Designing a small binder for a Rhodanobacteraceae protein

The starting design is a helical minibinder of 76 residues that rests mainly through its third and fourth helices on its target, a Bacteriophage T5 Orf172 DNA-binding domain-containing protein from Rhodanobacteraceae.

Target: MEDDAPYPRFASRGKAYVYVLPCRDEDLLKVGFSRDPFTRFSTLHRRFYDFFDLERGLLLDAELVVHARRIERRLIETFSEQRAMAPLVVPVSAAGHTEWYRGVHAEVAALLDDVASAEGLTLDRSLVPWLRGYLNERADRLHDWSARIVDTLDWAAHNAPDDRGAERLRRALIDTLDMFIAAGVSVEPLLPDRVVEWYANGAHRRLFD

Starting binder: GTLARAAKALISLIDESGDDSSSAKEFKALMSKLVADDDDDDEDSSVLMSQFPFYPEYADKFLDDLREVMKEEAEQ

Folding the sequences together gives this model.
Amino acid sequence: MEDDAPYPRFASRGKAYVYVLPCRDEDLLKVGFSRDPFTRFSTLHRRFYDFFDLERGLLLDAELVVHARRIERRLIETFSEQRAMAPLVVPVSAAGHTEWYRGVHAEVAALLDDVASAEGLTLDRSLVPWLRGYLNERADRLHDWSARIVDTLDWAAHNAPDDRGAERLRRALIDTLDMFIAAGVSVEPLLPDRVVEWYANGAHRRLFD
Amino acid sequence: GTLARAAKALISLIDESGDDSSSAKEFKALMSKLVADDDDDDEDSSVLMSQFPFYPEYADKFLDDLREVMKEEAEQ
């Protein structure tokens, strides 16, 4: 089942992906399916590009939701003996506590290779090029938005210094720019100089959180 | 809070505009989640707001509304 997004039966047609998200420096991985992997990964962890090892991530274009459900079910049944508990940092509200497995990345990759070959489907064996492509298609939107965010934060620092919304906005901008860097997209050509300077100072504080 | 108030204003603006594009629907869904998460849950707010750069027309309007709401609350 898609991890917790209900679909009307008539909407089962349309692109759907089976995903595999290995945790960084761990033999633990998450299996699932989604019509919108970017949003799904974001709800699993706000810094999914850091928490998960995207270089070992897998993304299978199953073409239809019904195909994705069948393939996910096959993974669940095949690896039932290797089921593991979800990491504590993954929220229950994101329904991220099921379909975690330990010690089976190579076997999962091999099964998905077989499925992709047998059914003529596309399998990406790293999520980094997928994320880079996703972000590059949207990179032209970043310049003016980031400038507006920094202007808003500067105003708030002088005029509403205790506003919690300003801190959430700051965190979101840093997380967004960190994500571009994690995907291998250079942000400096995409941003106004003042945002680049702001980010350099803010990224320093982020490391000590 | 100020994020929820700005989100509510933007939902109303999208509804009144009659914009039925997929971009408008997606952004309105983000705003609705932001309204629902206002009181206690920083994690969901950060996740939702990291998607804003991908909706620049409405993201700019959200930031305008947020500044006005912050100004009103600071003047209290």
């Amino acid at each position: 089942m898609e991890d917790d997004a209900p679909y009307p039966r008539f909407a089962s047609r349309g692109k759907a992906y089976v995903y595999v998200l290995p945790c960084r420096d761990e033999d633990l991985l998450k299996v699932g399916f989604s019509r919108d992997p970017f949003t799904r990964f974001s709800t699993l962890h706000r810094r999914f590009y850091d928490f998960f090892d995207l270089e070992r991530g897998l993304l299978l274009d199953a073409e239809l939701v019904v195909h994705a459900r069948r393939i996910e079910r096959r993974l669940i049944e095949t690896f039932s003996e290797q089921r593991a508990m979800a990491p504590l940092v993954v929220p229950v509200s994101a329904a991220g506590h099921t379909e975690w497995y330990r010690g089976v990345h190579a076997e999962v990759a091999a099964l998905l290779d077989d499925v992709a070959s047998a059914e003529g489907l596309t399998l990406d064996r790293s999520l980094v090029p997928w994320l880079r492509g996703y972000l590059n298609e949207r990179a032209d939107r970043l310049h003016d938005w980031s400038a507006r965010i920094v202007d808003t934060l500067d105003w708030a620092a002088h005029n509403a210094p205790d506003d919690r919304g300003a801190e959430r906005l700051r965190r979101a901008l840093i997380d967004t720019l960190d994500m571009f860097i994690a995907a291998g997209v250079s942000v400096e050509p995409l941003l106004p100089d003042r945002v680049v300077e702001w980010y350099a100072n803010g990224a320093h504080r982020r490391l000590f959180d | 809070g100020t994020l929820a108030r700005a989100a509510k204003a933007l939902i109303s603006l999208i509804d009144e505009s009659g914009d039925d594009s997929s971009s408008a629907k997606e952004f309105k869904a983000l705003m609705s989640k932001l309204v629902a998460d206002d009181d206690d849950d920083d994690e969901d707010s950060s996740v939702l707001m990291s998607q804003f750069p991908f909706y620049p027309e409405y993201a700019d309007k959200f930031l305008d509304d947020l500044r006005e709401v912050m100004k009103e609350e600071a003047e209290q």

The binder's hydrophobic side chains meet target residues such as F38, W145, W155 and L169, while its aspartates pair with target arginines. All structures and outcomes here are computed, not measured in a lab. Each mutant alters the binder and is compared with the reference, the best design so far.

Binder M70 lies against target W155, D163 and A166. Does M to L at position 70 weaken binding? Prediction: no, binding looks unaffected, and the reference stays. The pose shifts and leucine misses A166 but keeps the other two, so another hydrophobic side chain seems acceptable here.

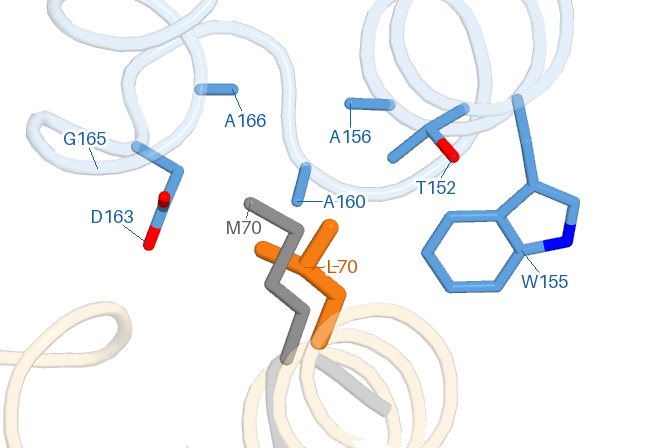
M to L at position 70 near target W155, D163 and A166, with the old side chain gray, the new one orange and target residues blue. Here and below, any dashes link polar atoms that lie close in one sampled model; the text counts only contacts that most of the models share.

Binder P53 touches target W145. Would P to M at position 53 improve our hit? Prediction: yes, and this mutant becomes the reference. Methionine reaches target L142 and F180 as well as W145, probably filling a hydrophobic pocket that proline is too short to occupy.

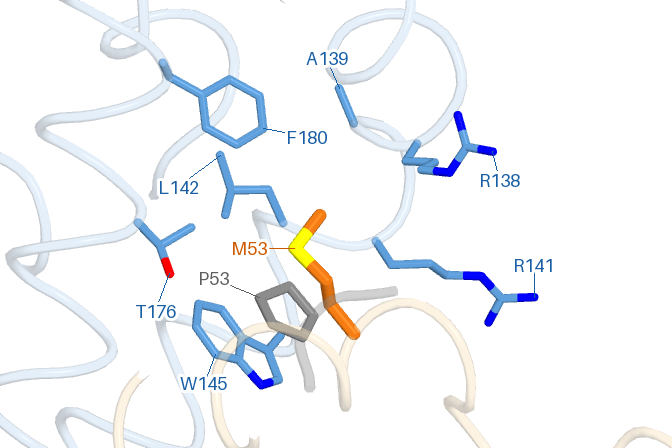
P to M at position 53 beside target L142, W145 and F180.

Binder M53 now sits in that pocket, A74 touches target A160, and A29 has no lasting contact. Do A to G at position 29, M to D at 53 and A to D at 74 compromise recognition? Prediction: yes, severely. The pose shifts, D53 trades the pocket for a salt bridge to target R138, and D74 only grazes the target. Lost hydrophobic burial is a plausible cause, though glycine may also loosen its helix.

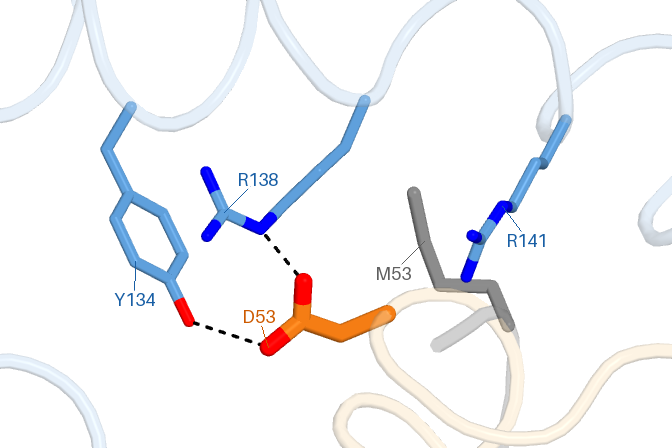
M to D at position 53 near target Y134, R138 and R141, with the old binder overlaid on the new pose.

Binder D60 and D64 form salt bridges with target R148, and R67 leans on target W155. Do D to R at positions 60 and 64, with R to E at 67, weaken binding? Prediction: yes. Both bridges and position 67's contact disappear. Placing arginines beside an arginine is probably unfavorable, but the three reversals are not separated.

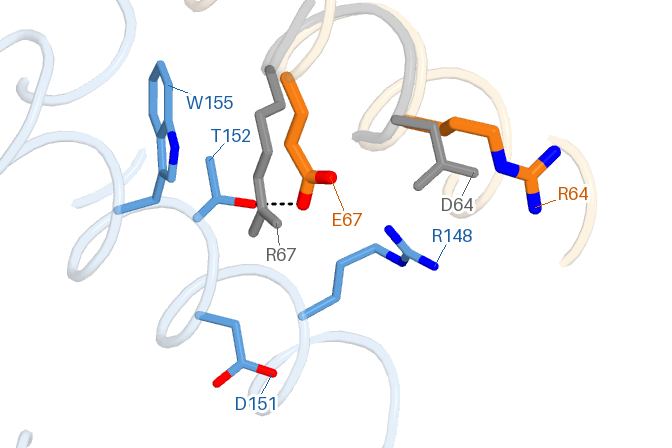
D to R at position 64 and R to E at 67 near target R148 and W155.

Binder M49 contacts target L169 and A172. Would M to I at position 49 give a better hit? Prediction: yes, and it is carried forward. Isoleucine keeps both contacts, a backbone hydrogen bond to target W145 appears, and binder S46 now bonds to target D175. The compact, branched side chain may seat this helix more snugly.

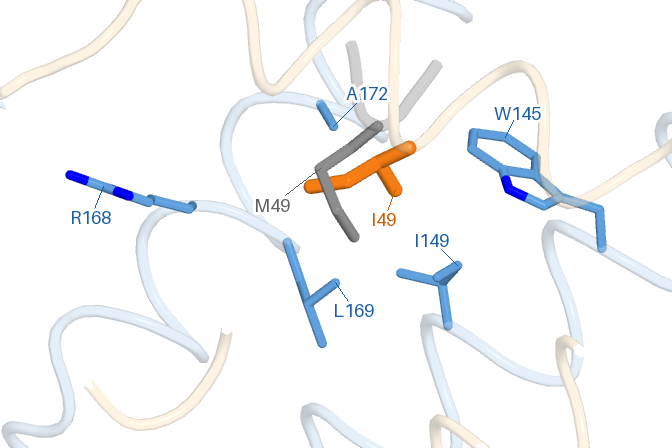
M to I at position 49 among target W145, L169 and A172.

Binder Q51 rests against target Y7 and F10. Does Q to H at position 51 compromise recognition? Prediction: yes. Histidine meets target F38 and T39 instead, and binder S46 loses its hydrogen bond. The exchange of partners apparently does not pay in this setting.

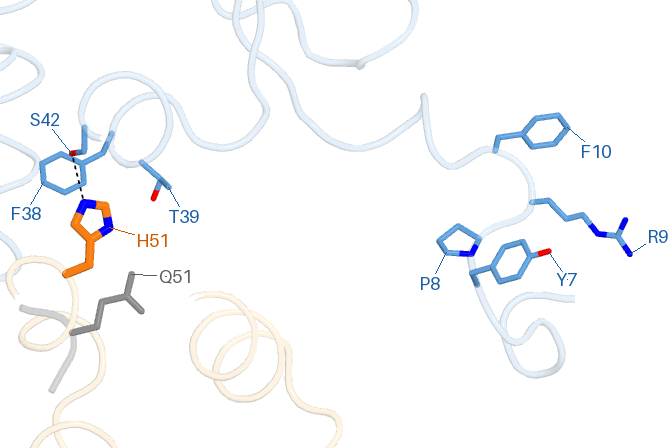
Q to H at position 51 near target Y7, F10, F38 and T39.

Binder S46 touches target A172 and hydrogen-bonds to D175. Does S to D at position 46 weaken binding? Prediction: yes. Aspartate gains salt bridges to target R168 and R171 but gives up serine's contacts. The nearby negative charge of D175 may offset the attraction.

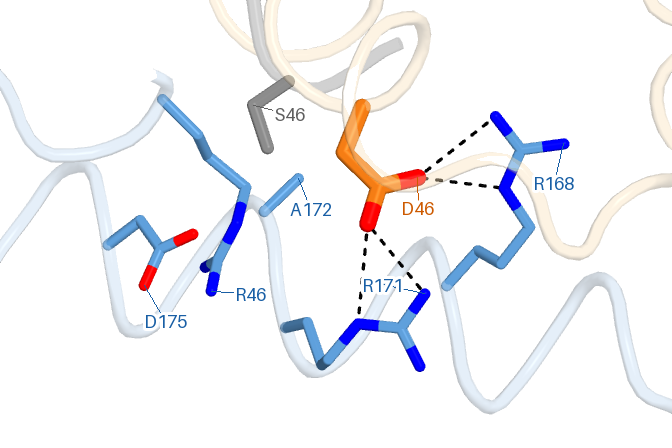
S to D at position 46 near target R168, R171 and D175.

Binder Y55, in a loop, lies against target R9. Would Y to K at position 55 improve on the reference? Prediction: no, it is a setback. Lysine hydrogen-bonds to target T39 but leaves R9, which may favor a flat ring over another positive charge.

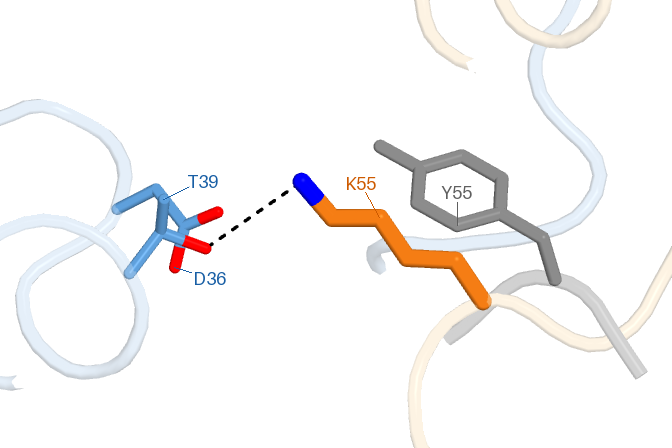
Y to K at position 55 near target D36 and T39, with the old binder overlaid on the new pose.

Binder D42 has no persistent partner, while S46 touches target A172 and D175, and Q51 target Y7 and F10. Do D to S at position 42, S to D at 46 and Q to H at 51 compromise recognition? Prediction: yes, greatly. Binder S42 makes a backbone hydrogen bond to target R168, and H51 retains Y7. D46 pairs with target R46, R168 and R171 but sits close to D175. Two of these mutations are unfavorable alone, and their costs may add.

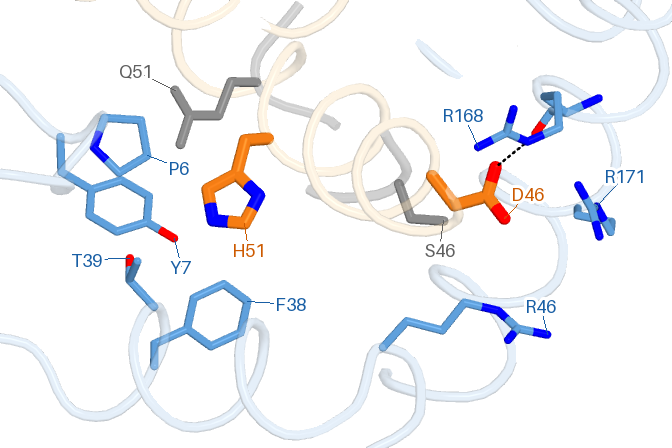
S to D at position 46 and Q to H at 51, with target Y7, R46, R168 and R171.

Binder S45 only brushes target R168. Does S to T at position 45, again with S to D at 46 and Q to H at 51, weaken binding? Prediction: yes. T45 hydrogen-bonds to target R168, D46 pairs with R168 and R171, and H51 meets F38. These gains apparently fail to make up for the contacts they replace.

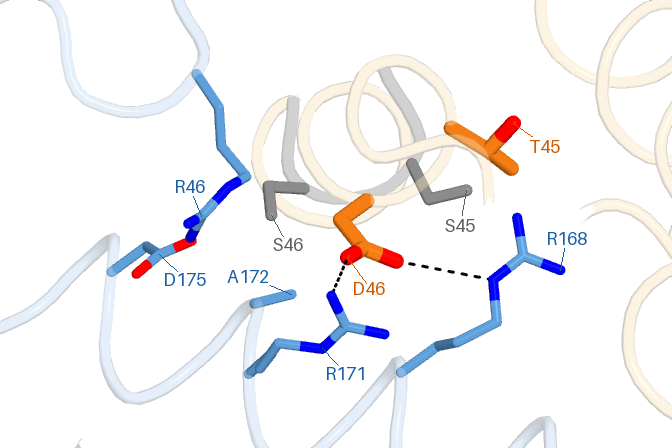
S to T at position 45 and S to D at 46 near target R168, R171 and D175.

Returning to binder Y55 and its contact with target R9, would Y to N at position 55 improve our hit? Prediction: no, it falls behind. Asparagine finds no stable partner, perhaps because it lacks tyrosine's reach.

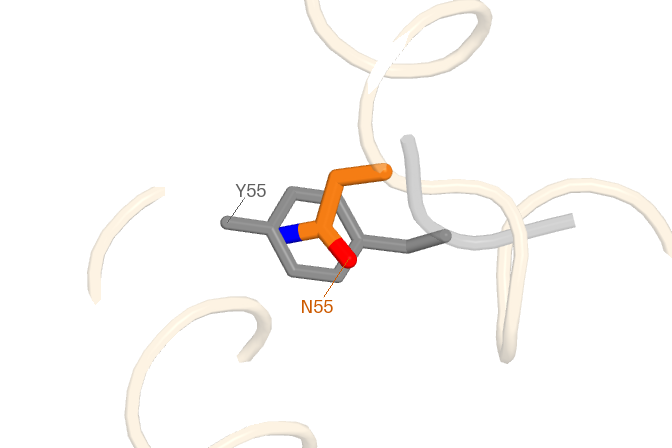
Y to N at position 55, with the old binder overlaid on the new pose and no target residue close enough to draw.

Does replacing that same tyrosine with a larger aromatic, Y to W at position 55, compromise recognition? Prediction: yes. Tryptophan also loses target R9, suggesting that tyrosine's particular shape or hydroxyl matters beyond simply having a ring.

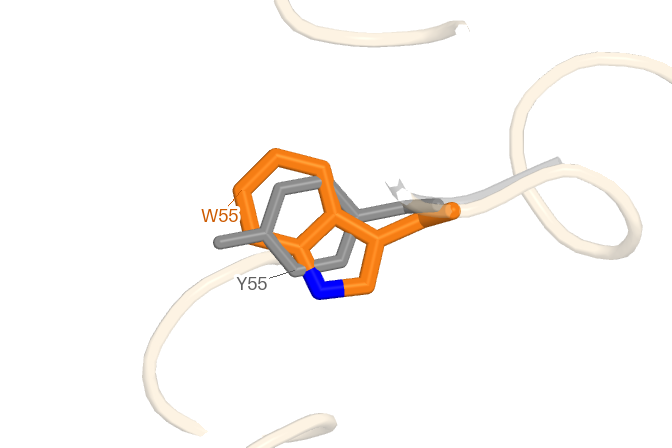
Y to W at position 55, with the old binder overlaid on the new pose and no target residue near enough to show.

Binder M70 still contacts target W155, D163 and A166. Does M to K at position 70 weaken binding? Prediction: yes, drastically. The binder cannot be placed with confidence, so new contacts cannot be read. Since leucine is tolerated, the likely problem is a charge in a site that prefers hydrophobic side chains.

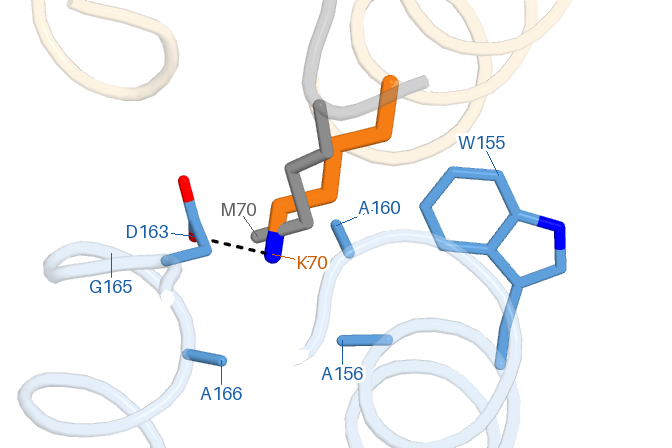
M to K at position 70 near target W155, D163 and A166.

Binder K33 touches target Y7, D64 pairs with R148, and R67 meets W155. Would K to I at position 33, D to E at 64 and R to Y at 67 make a better hit? Prediction: no, a setback. I33 and Y67 keep their partners, but E64 loses the salt bridge. That bridge may depend on side-chain length as well as charge, although any of the three mutations could contribute.

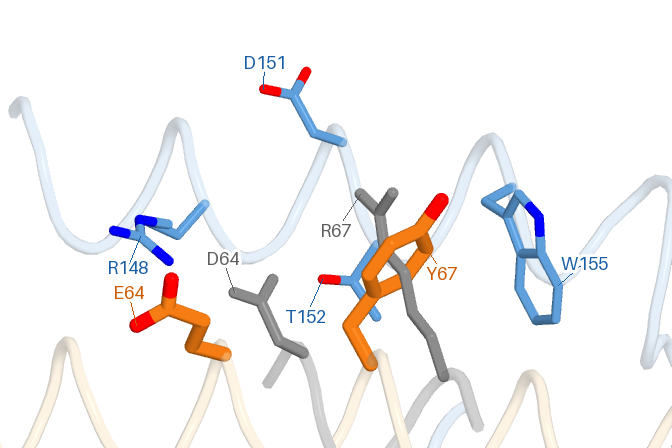
D to E at position 64 and R to Y at 67 near target R148 and W155.

Binder L3 nestles against target G165 and R168. Does L to H at position 3 compromise recognition? Prediction: yes. Histidine keeps both, reaches L169 and hydrogen-bonds to the G165 backbone, while a few contacts elsewhere are lost. The contacts offer no clear explanation.

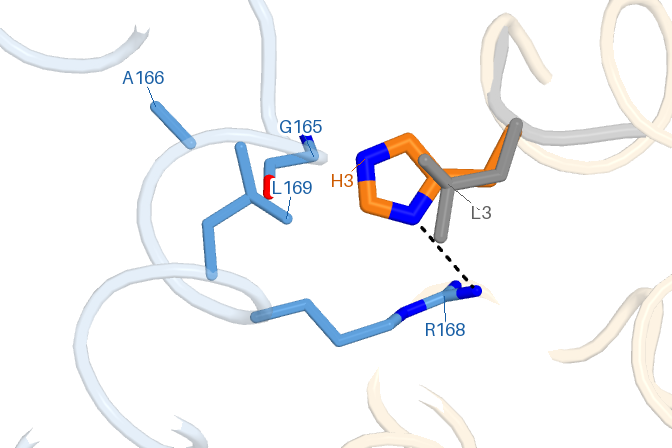
L to H at position 3 beside target G165, R168 and L169.

Binder S45 skims target R168, Q51 touches Y7 and F10, and F52 grazes W145. Do S to T at position 45, Q to H at 51 and F to M at 52 weaken binding? Prediction: no, they strengthen it, and all three enter the reference. T45 settles against target R168, H51 touches F38 and hydrogen-bonds to target S42, and M52 still only grazes W145. Binder D42 and E43 gain salt bridges too. Histidine is unfavorable alone, so its neighbors may help it fit, but no single mutation can take the credit.

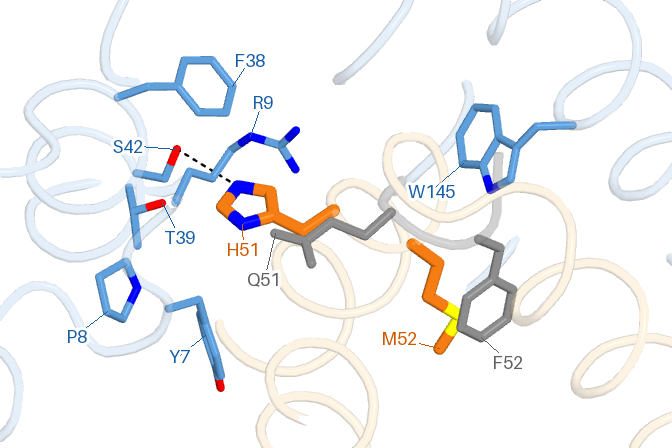
Q to H at position 51 and F to M at 52 near target F38, S42 and W145.

Binder D42 now pairs with target R168 and R171, A59 skims W145, and S22 has no regular contact. Would S to A at position 22, D to Q at 42 and A to P at 59 improve our hit? Prediction: no, it is a lateral change, and the reference stays. Q42 loses its bridges and P59 remains marginal, while A22 meets target F10 and binder E26 pairs with target R9. Gains and losses may cancel.

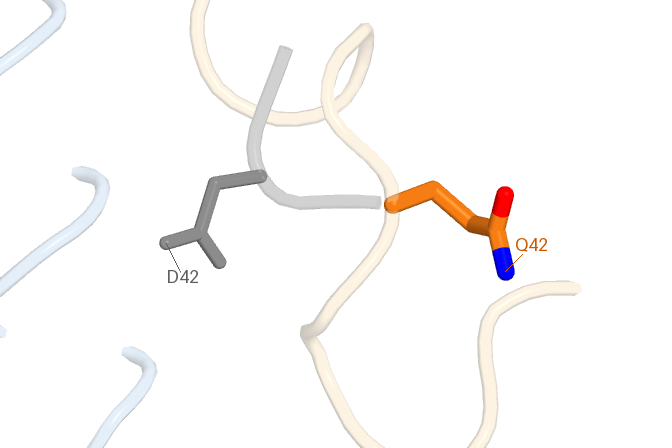
D to Q at position 42, with the old binder overlaid on the new pose and no target residue close enough to draw.

The best design overall carries T45, I49, H51, M52 and M53. It is predicted to bind far better than the start, with a confidently modelled interface.

Final binder: GTLARAAKALISLIDESGDDSSSAKEFKALMSKLVADDDDDDEDTSVLISHMMFYPEYADKFLDDLREVMKEEAEQ

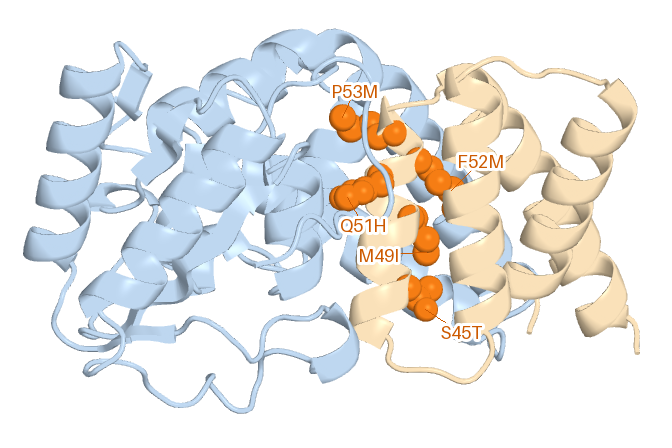
The final complex, with the target pale blue, the binder pale orange and side chains that differ from the start as orange spheres.

For this target, the predictions favor hydrophobic anchors: methionine at binder position 53 reaching target L142, W145 and F180, isoleucine at 49 against L169 and A172, and methionine or leucine at 70 against W155. Binder F54 and L63, never varied, add to this surface. Around it, they favor keeping aspartates at 60 and 64 facing target R148, leucine at 3, serine at 46 and tyrosine at 55, although that tyrosine's contact with R9 is not retained in the final model. Histidine at 51 is favored only together with T45 and M52.

The predictions argue against lysine at 70 and, less directly, against aspartate at 53 or reversed charges opposite target R148. They also discourage aspartate at 46, where extra salt bridges to the target's arginines do not bring better computed binding.